# Shaping a minibinder for an ArnR1-like protein

The target is an ArnR1-like winged helix-turn-helix domain-containing protein from Acidianus, or possibly one domain of it: MLSELYALEEIESAPRRRDELRMREINIEELISKGLIRDENGFLYLTENGIRRLSQLYGILDTLQEIYMNMSYNKNTEVKEVKDLEDLLKSGLVEIKDNYVYLTFEGIKIVAQRIADRMARAH

The starting design is an 88-residue minibinder: MSPEERKKLGHALILGILVEFELFAATYLRNKGGELSPETIAELKRIIDEAVEELKKAFEAGDLEKQLEVYEKYKAKLEKFYEEHVAN

Predicted complex (target, then binder):
């Protein structure tokens, strides 16, 4: 999830060649085959689907942080409050108990990774 | 402490530990990644992956004492890794 996000972010920010990407863990050919990016004469660009996917990924990450914040303040998150809940369940990032939504370990890990990456980028 | 309170404390504790470990890796690779051999980068990633897996087991078992034990163990390993590859 985060490696896909960072790859799409980098490509959105400026025209990039394959060897200019700072994220090394993503399969560029897979992103092309999914229709998220295109290669034109060695330069990578986001497609309309790539832009839409980037927006979706931001929404997912914001939702995970919101669930974590509720948990840290001893506040429950009701299932009706969670956008795209089925996708989060399928990804194994959340679980449901008694009509409330909680992060799994994998969900907490994603939140932690994003926090750490943002802190490392802040000078 | 109630089981619910213990679960909530485990969630807060595990996030803090994970952020610290991931921040170490992110900062180190950002500052030094271009100077390191692939083997050294792989060793750092292996240490983090091991820590994360042990933390996951402790978290899912509800074992707060084990979470702290794993934290101290891998904090020491990361400090030793830093001394061996960065500190001059």
């Amino acid at each position: 999830m985060l490696s896909e996000l960072y790859a799409l972010e980098e490509i959105e920010s400026a025209p990039r060649r394959r060897d200019e990407l700072r994220m090394r863990e993503i399969n560029i050919e897979e992103l092309i085959s999914k229709g998220l990016i295109r290669d034109e004469n060695g330069f990578l660009y986001l497609t309309e689907n790539g832009i839409r996917r980037l927006s979706q990924l931001y929404g997912i990450l914001d939702t995970l942080q919101e669930i974590y914040m509720n948990m840290s303040y001893n506040k429950n998150t009701e299932v009706k409050e969670v956008k795209d809940l089925e996708d989060l369940l399928k990804s194994g990032l959340v679980e449901i108990k008694d009509n409330y939504v909680y992060l799994t370990f994998e969900g907490i890990k994603i939140v932690a990774q994003r926090i750490a990456d943002r802190m490392a980028r802040a000078h | 402490m109630s089981p619910e309170e213990r679960k909530k404390l485990g969630h807060a504790l595990i996030l803090g530990i994970l952020v610290e470990f991931e921040l170490f890796a992110a900062t180190y690779l950002r500052n030094k990644g271009g100077e390191l051999s692939p083997e050294t980068i792989a060793e750092l990633k292996r240490i983090i992956d091991e820590a994360v897996e042990e933390l996951k087991k402790a978290f899912e078992a509800g074992d707060l004492e084990k979470q702290l034990e794993v934290y101290e163990k891998y904090k020491a390993k990361l400090e030793k890794f830093y001394e061996e590859h960065v500190a001059n």

The site is mostly helical. The binder's first helix lies along target residues F105 to R121, covering the nonpolar I108, V111, A112 and I115, and also reaches target Y68 and M71. Its second helix gathers V52, L55, K56 and F59 around target F105.

All structures and outcomes here come from computer prediction, and none is measured in a laboratory. Each variant is compared with its parent, the best design so far. Residues belong to the binder unless marked as the target's.

## H11Y + K56I

What happens with tyrosine at position 11 and isoleucine at 56?

Predicted binding is greatly reduced. In the parent, H11 rests against target M71, while K56 touches target F105 and forms a salt bridge with target E106. A bulkier ring or the lost charge could be responsible, but the variant cannot be placed reliably on the target.

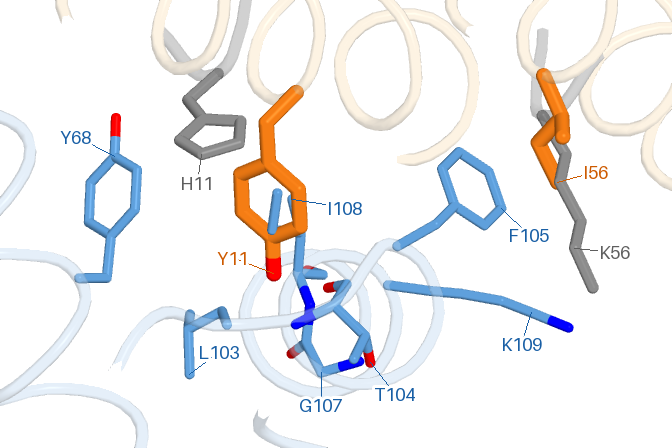
H11Y + K56I is overlaid on the parent's pose near target Y68, L103 and F105, with old side chains gray, new ones orange and target residues blue. Here and below, any dashes link polar atoms that lie close in one sampled model; the discussion ignores those that don't recur across predictions.

## K7Q + R30V

How does removing two positive charges from the first helix affect the design?

The variant scores far below the parent. Glutamine should relieve repulsion between K7 and target K97, whereas valine may be too short to replace R30 against target R121. Without a dependable pose, neither effect can be confirmed.

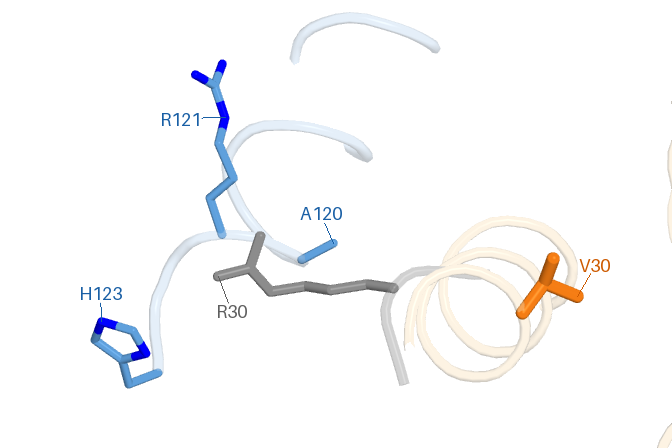
R30V is superimposed on the parent's pose beside target A120, R121 and H123.

## K7F + A12K

What if position 7 becomes aromatic and position 12 becomes lysine?

Predicted binding is greatly improved, and this variant becomes the parent. F7 removes the like charge near target K97 and lies against target Y102. Where A12 only grazes target Y68, the longer K12 reaches target S72. H11 also gains a hydrogen bond to the backbone of target L103. Both mutations plausibly improve the fit, though their shares are unknown.

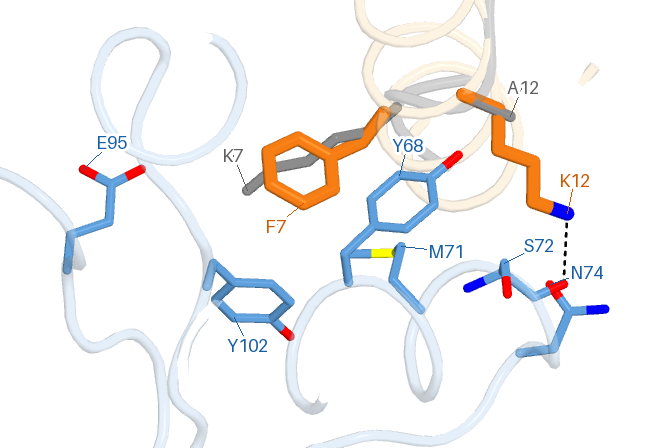
K7F + A12K is shown with target Y68, S72 and Y102.

## K45H + K56E

Does replacing two lysines on the second helix matter?

The pair is predicted to be harmful. Neither K45 in this parent nor H45 holds a stable target contact. E56 still touches target F105, but puts a negative charge near target E106 in place of the salt bridge, a possible source of the decline.

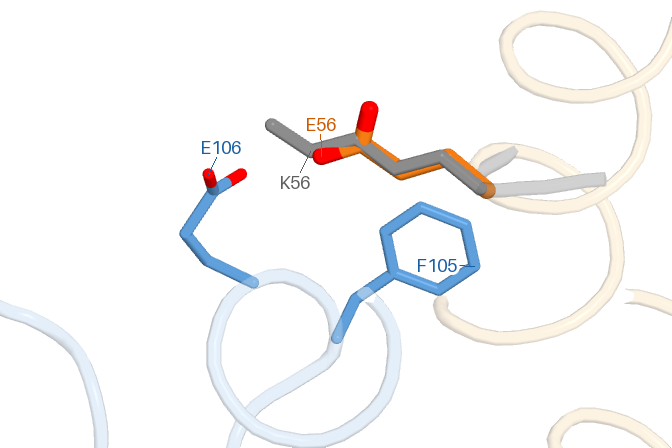
K56E appears beside target F105 and E106.

## L15Y + K56I

How does tyrosine at 15 fare alongside isoleucine at 56?

The calculation strongly disfavors the pair and yields no trustworthy pose. L15 sits among target Y68, I108, V111 and A112, a largely nonpolar pocket where burying a hydroxyl could be costly. K56I also removes the salt bridge, so tyrosine cannot take sole blame.

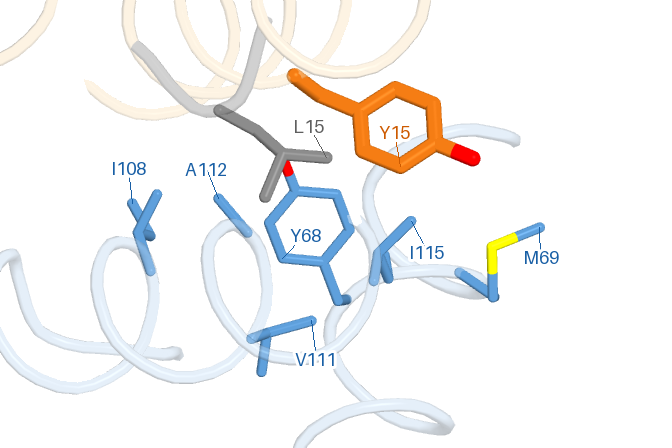
L15Y is drawn among target Y68, I108, V111 and A112.

## H11Y + L23Y

What do two tyrosines on the first helix do?

They are expected to reduce affinity sharply. H11 fits against target M71 and I108 while bonding to the target backbone, and L23 meets target A116, M119 and A120. Tyrosine may be too large for either spot, although the variant's placement is uncertain.

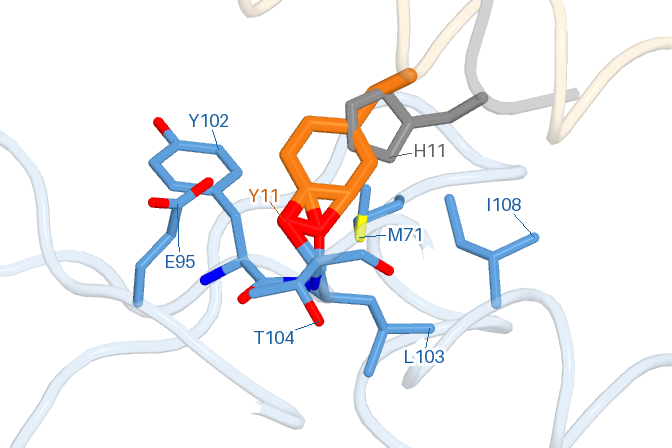
H11Y is shown near target M71, L103 and I108.

## V19K + K56Y

What follows from adding a lysine at 19 and exchanging the one at 56 for tyrosine?

Predicted binding drops steeply, with no settled pose. V19 covers target A112 and I115, which offer nothing to balance a buried charge. Tyrosine at 56, meanwhile, cannot form the salt bridge.

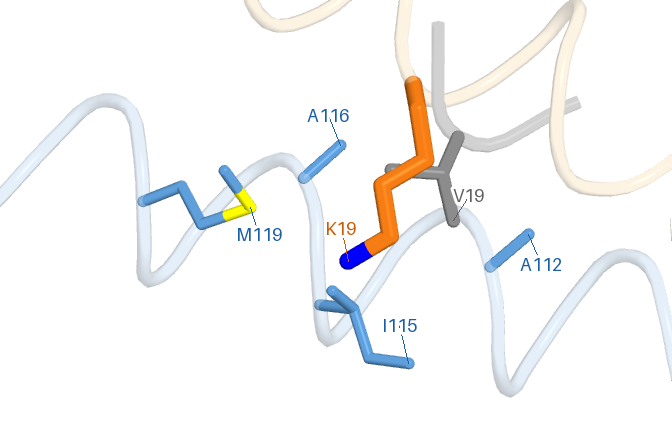
V19K is laid onto the parent's pose by target A112, I115 and M119.

## F7Y + K56L

How does a hydroxyl on the ring at 7 combine with leucine at 56?

This variant scores far below the parent. The hydroxyl might disturb the ring's contact with target Y102, and leucine gives up the charge pairing with target E106. The modelled complex is too uncertain to separate these ideas.

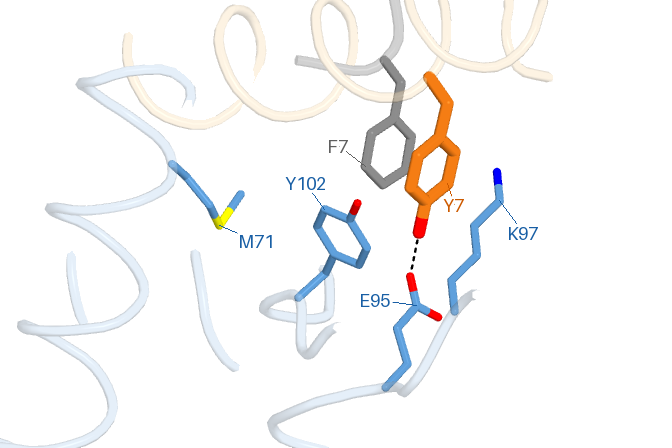
F7Y appears with target E95, K97 and Y102.

## H11S + L18V

What is the effect of shorter side chains at 11 and 18?

They are predicted to be very harmful, and no reliable arrangement emerges. Serine probably cannot span the distance from position 11 to the backbone of target L103. Valine has less reach than L18 toward target F105 and K109, and generally suits helices less well.

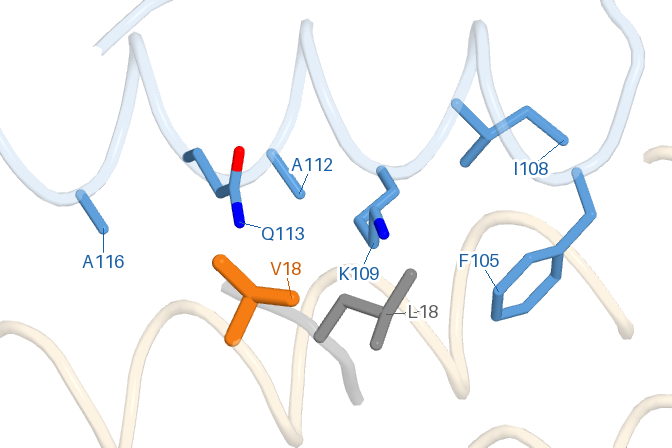
L18V is overlaid on the parent's pose near target F105, I108 and K109.

## K8N + F59L

How does the design respond to asparagine at 8 and leucine at 59?

Predicted binding is much reduced. In the parent, K8 lies along target M71 and F59 meets target F105 and I108. Both replacements are smaller and may leave nonpolar surface uncovered, but there is no firm pose to check.

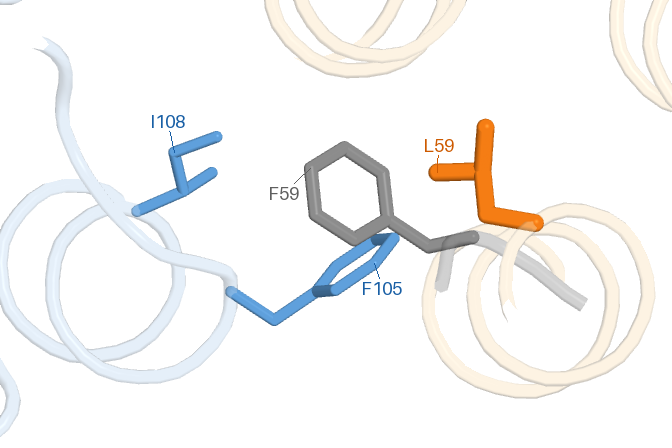
F59L is drawn beside target F105 and I108.

## K12R + E22G

What about arginine at 12 with glycine at 22?

The pair is strongly disfavored by the calculation, which leaves its position unresolved. Arginine keeps the charge of K12 but brings a broader tip toward target S72. Glycine removes the side chain that meets target Q113 and may loosen the helix.

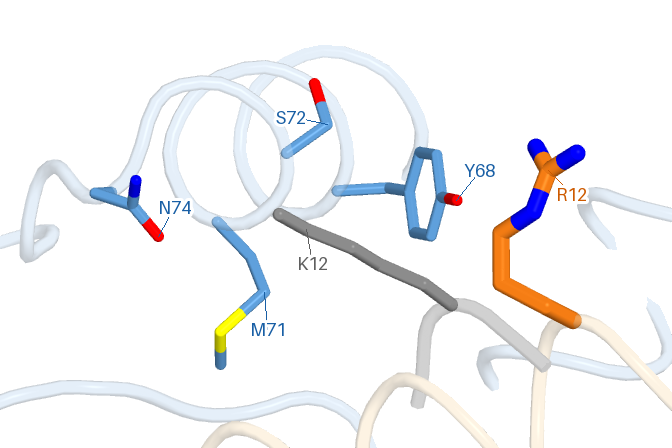
K12R is superimposed on the parent's pose near target M71, S72 and N74.

## I14A + K56E

What comes of trimming position 14 while reversing the charge at 56?

Predicted binding is essentially unchanged, and the parent stays. A14 keeps target I108 but loses target F105, and E56 loses the salt bridge. New contacts, from L18 to target I108 and from V52 to target K109, may compensate. The salt bridge appears dispensable in this setting.

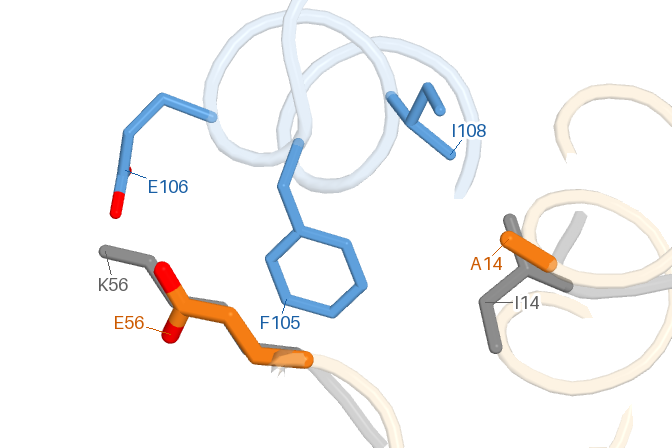
I14A + K56E is shown with target F105, E106 and I108.

## L15F + E22F

How do phenylalanines at 15 and 22 compare with the parent's residues?

They are expected to enhance affinity, and both are carried into the new parent. F15 keeps leucine's contacts and adds target I115, which V19 gives up. F22 retains target Q113 and extends to target K109 and A112. Broader nonpolar coverage is a likely explanation, though neither mutation is tested alone. Unlike the earlier tyrosine at 15, phenylalanine has no hydroxyl to bury.

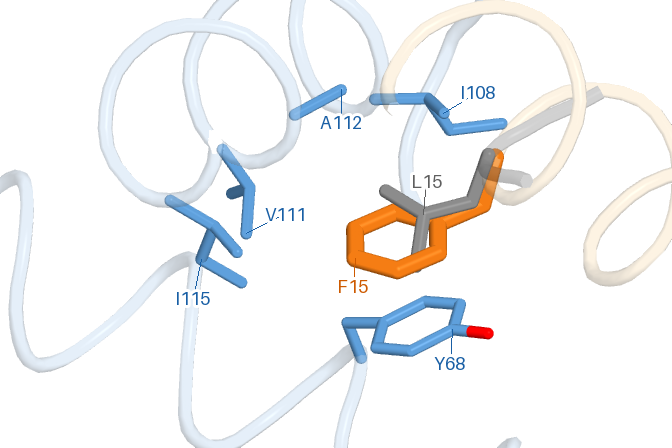
L15F is drawn among target Y68, I108, V111, A112 and I115.

## K56W + E60W

What do two tryptophans on the second helix bring?

The variant scores below the parent. W56 stays against target F105 without the salt bridge, and W60 finds no lasting partner where E60 brushes that same ring. K12 picks up target M71, but the tryptophans' own bulk seems to add little.

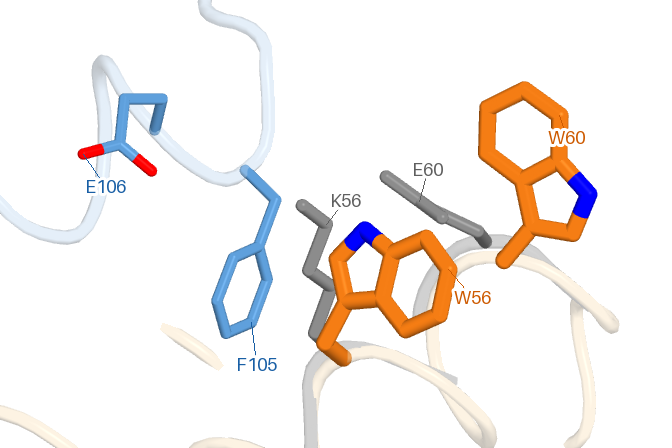
K56W + E60W appears beside target F105 and E106.

## I14W + R30D

What if position 14 grows to tryptophan and position 30 turns acidic?

Predicted affinity falls greatly. R30 lies against target A120 and R121 and donates hydrogen bonds to their backbone, which aspartate cannot do; D30 only skims target A120. W14 loses target F105. K8 and H11 also leave target M71, and K8 loses its hydrogen bond to target N76. Despite gains elsewhere, including a salt bridge from K45 to target E25, the first helix seems less well seated.

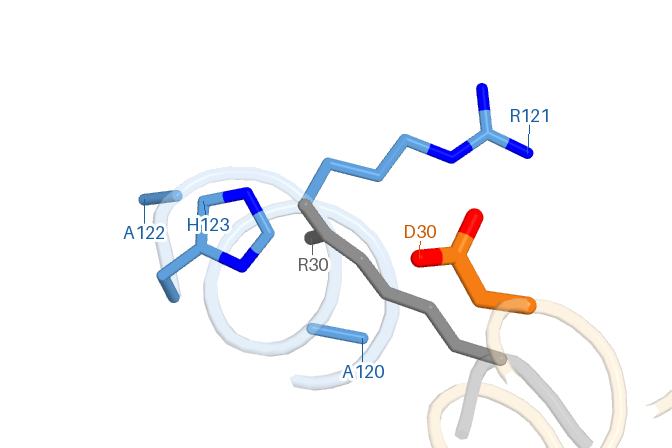
R30D is shown near target A120, R121 and H123.

## K45Y + K56E

How does glutamate at 56 fare with tyrosine at 45?

The combination is predicted to be harmless, scoring about level with the parent, and is not kept. Unlike K45, Y45 leans on target R24 and hydrogen-bonds to it. This may offset the lost salt bridge to target E106.

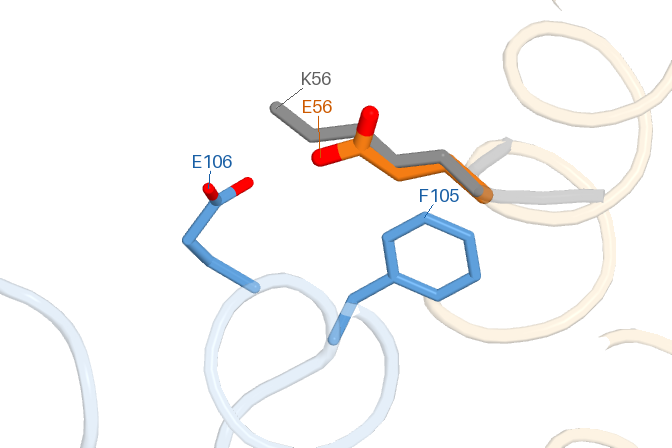
K56E is drawn with target F105 and E106.

## L23V + F59M

Does exchanging two nonpolar residues for other nonpolar ones make a difference?

It is expected to reduce affinity greatly. V23 keeps target M119 but loses target A120, and M59 keeps target F105 but loses target I108. K8 also parts from target M71. Reach and shape seem to matter here, beyond nonpolar character alone.

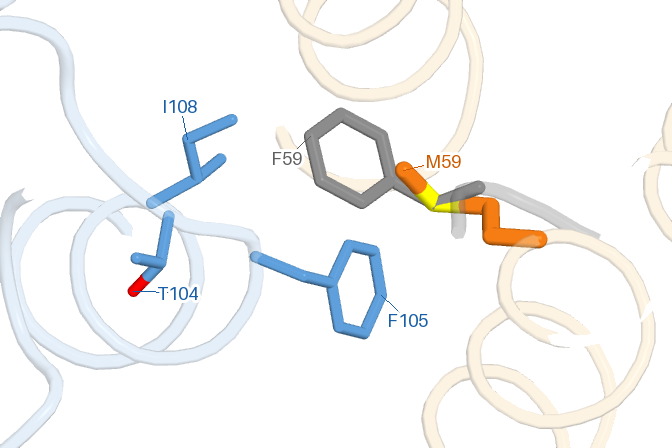
F59M appears near target T104, F105 and I108.

## K12G + F22N

What results from glycine at 12 and asparagine at 22?

The calculation heavily disfavors them. Glycine loses both the contact of K12 with target S72 and its hydrogen bond to target N74. The small, polar N22 keeps only target Q113, losing target K109 and A112. Either loss could weaken the modelled interface.

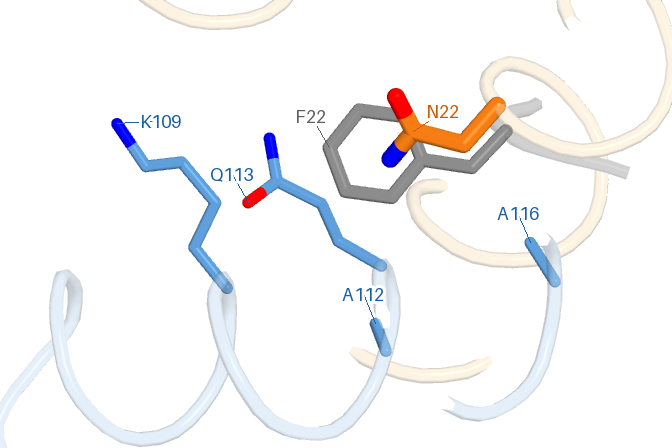
F22N is shown beside target K109, A112 and Q113.

## K12Q + F59L

Where does glutamine at 12 with leucine at 59 rank?

It scores far below the parent and has no dependable pose. Glutamine can form hydrogen bonds but may not reach target N74 as lysine does, and leucine may cover target F105 and I108 poorly. Both variants with F59L fall steeply, although each carries another mutation.

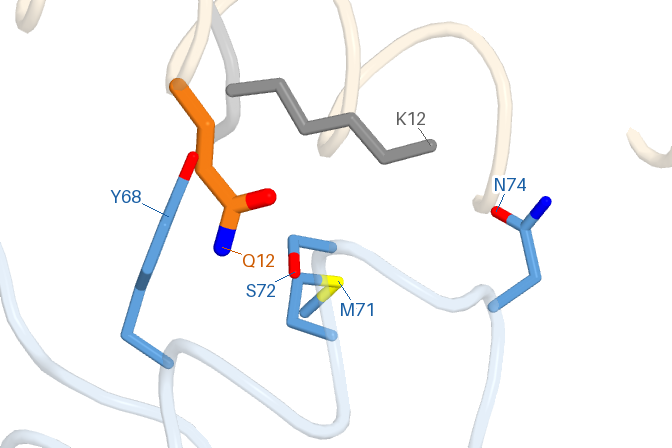
K12Q is laid onto the parent's pose by target M71, S72 and N74.

## The resulting design

The best design carries K7F + A12K + L15F + E22F and scores far above the start: MSPEERFKLGHKLIFGILVEFFLFAATYLRNKGGELSPETIAELKRIIDEAVEELKKAFEAGDLEKQLEVYEKYKAKLEKFYEEHVAN

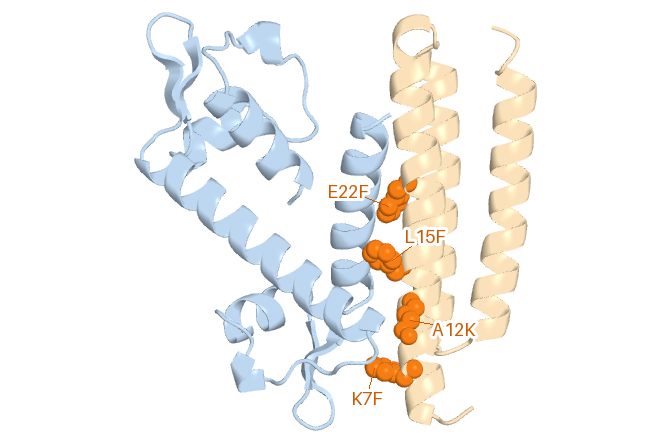
The whole final complex shows the target in pale blue and the binder in pale orange, with side chains that differ from the start as orange spheres.

## What this target wants from a binder

The predictions favor a continuous nonpolar face on the first helix: F15 in the pocket between target Y68 and I115, F22 over target K109, A112 and Q113, and L18, V19 and L23 alongside. F7 adds an aromatic contact with target Y102. Around this face, they favor side chains that can reach and donate hydrogen bonds: H11 and R30 to the target backbone, K8 to target N76 and K12 to target N74.

On the second helix, they favor enclosing target F105, with the F59 ring also reaching target I108. K56 pairs with target E106, though glutamate there is tolerated alongside I14A or K45Y.

Because all mutations come in pairs, warnings about single positions are inferences. The predictions argue against tyrosine at 7 or 15, charge at 19, tryptophan at 14, replacing H11, K12 or R30, and smaller side chains at 18, 22, 23 or 59.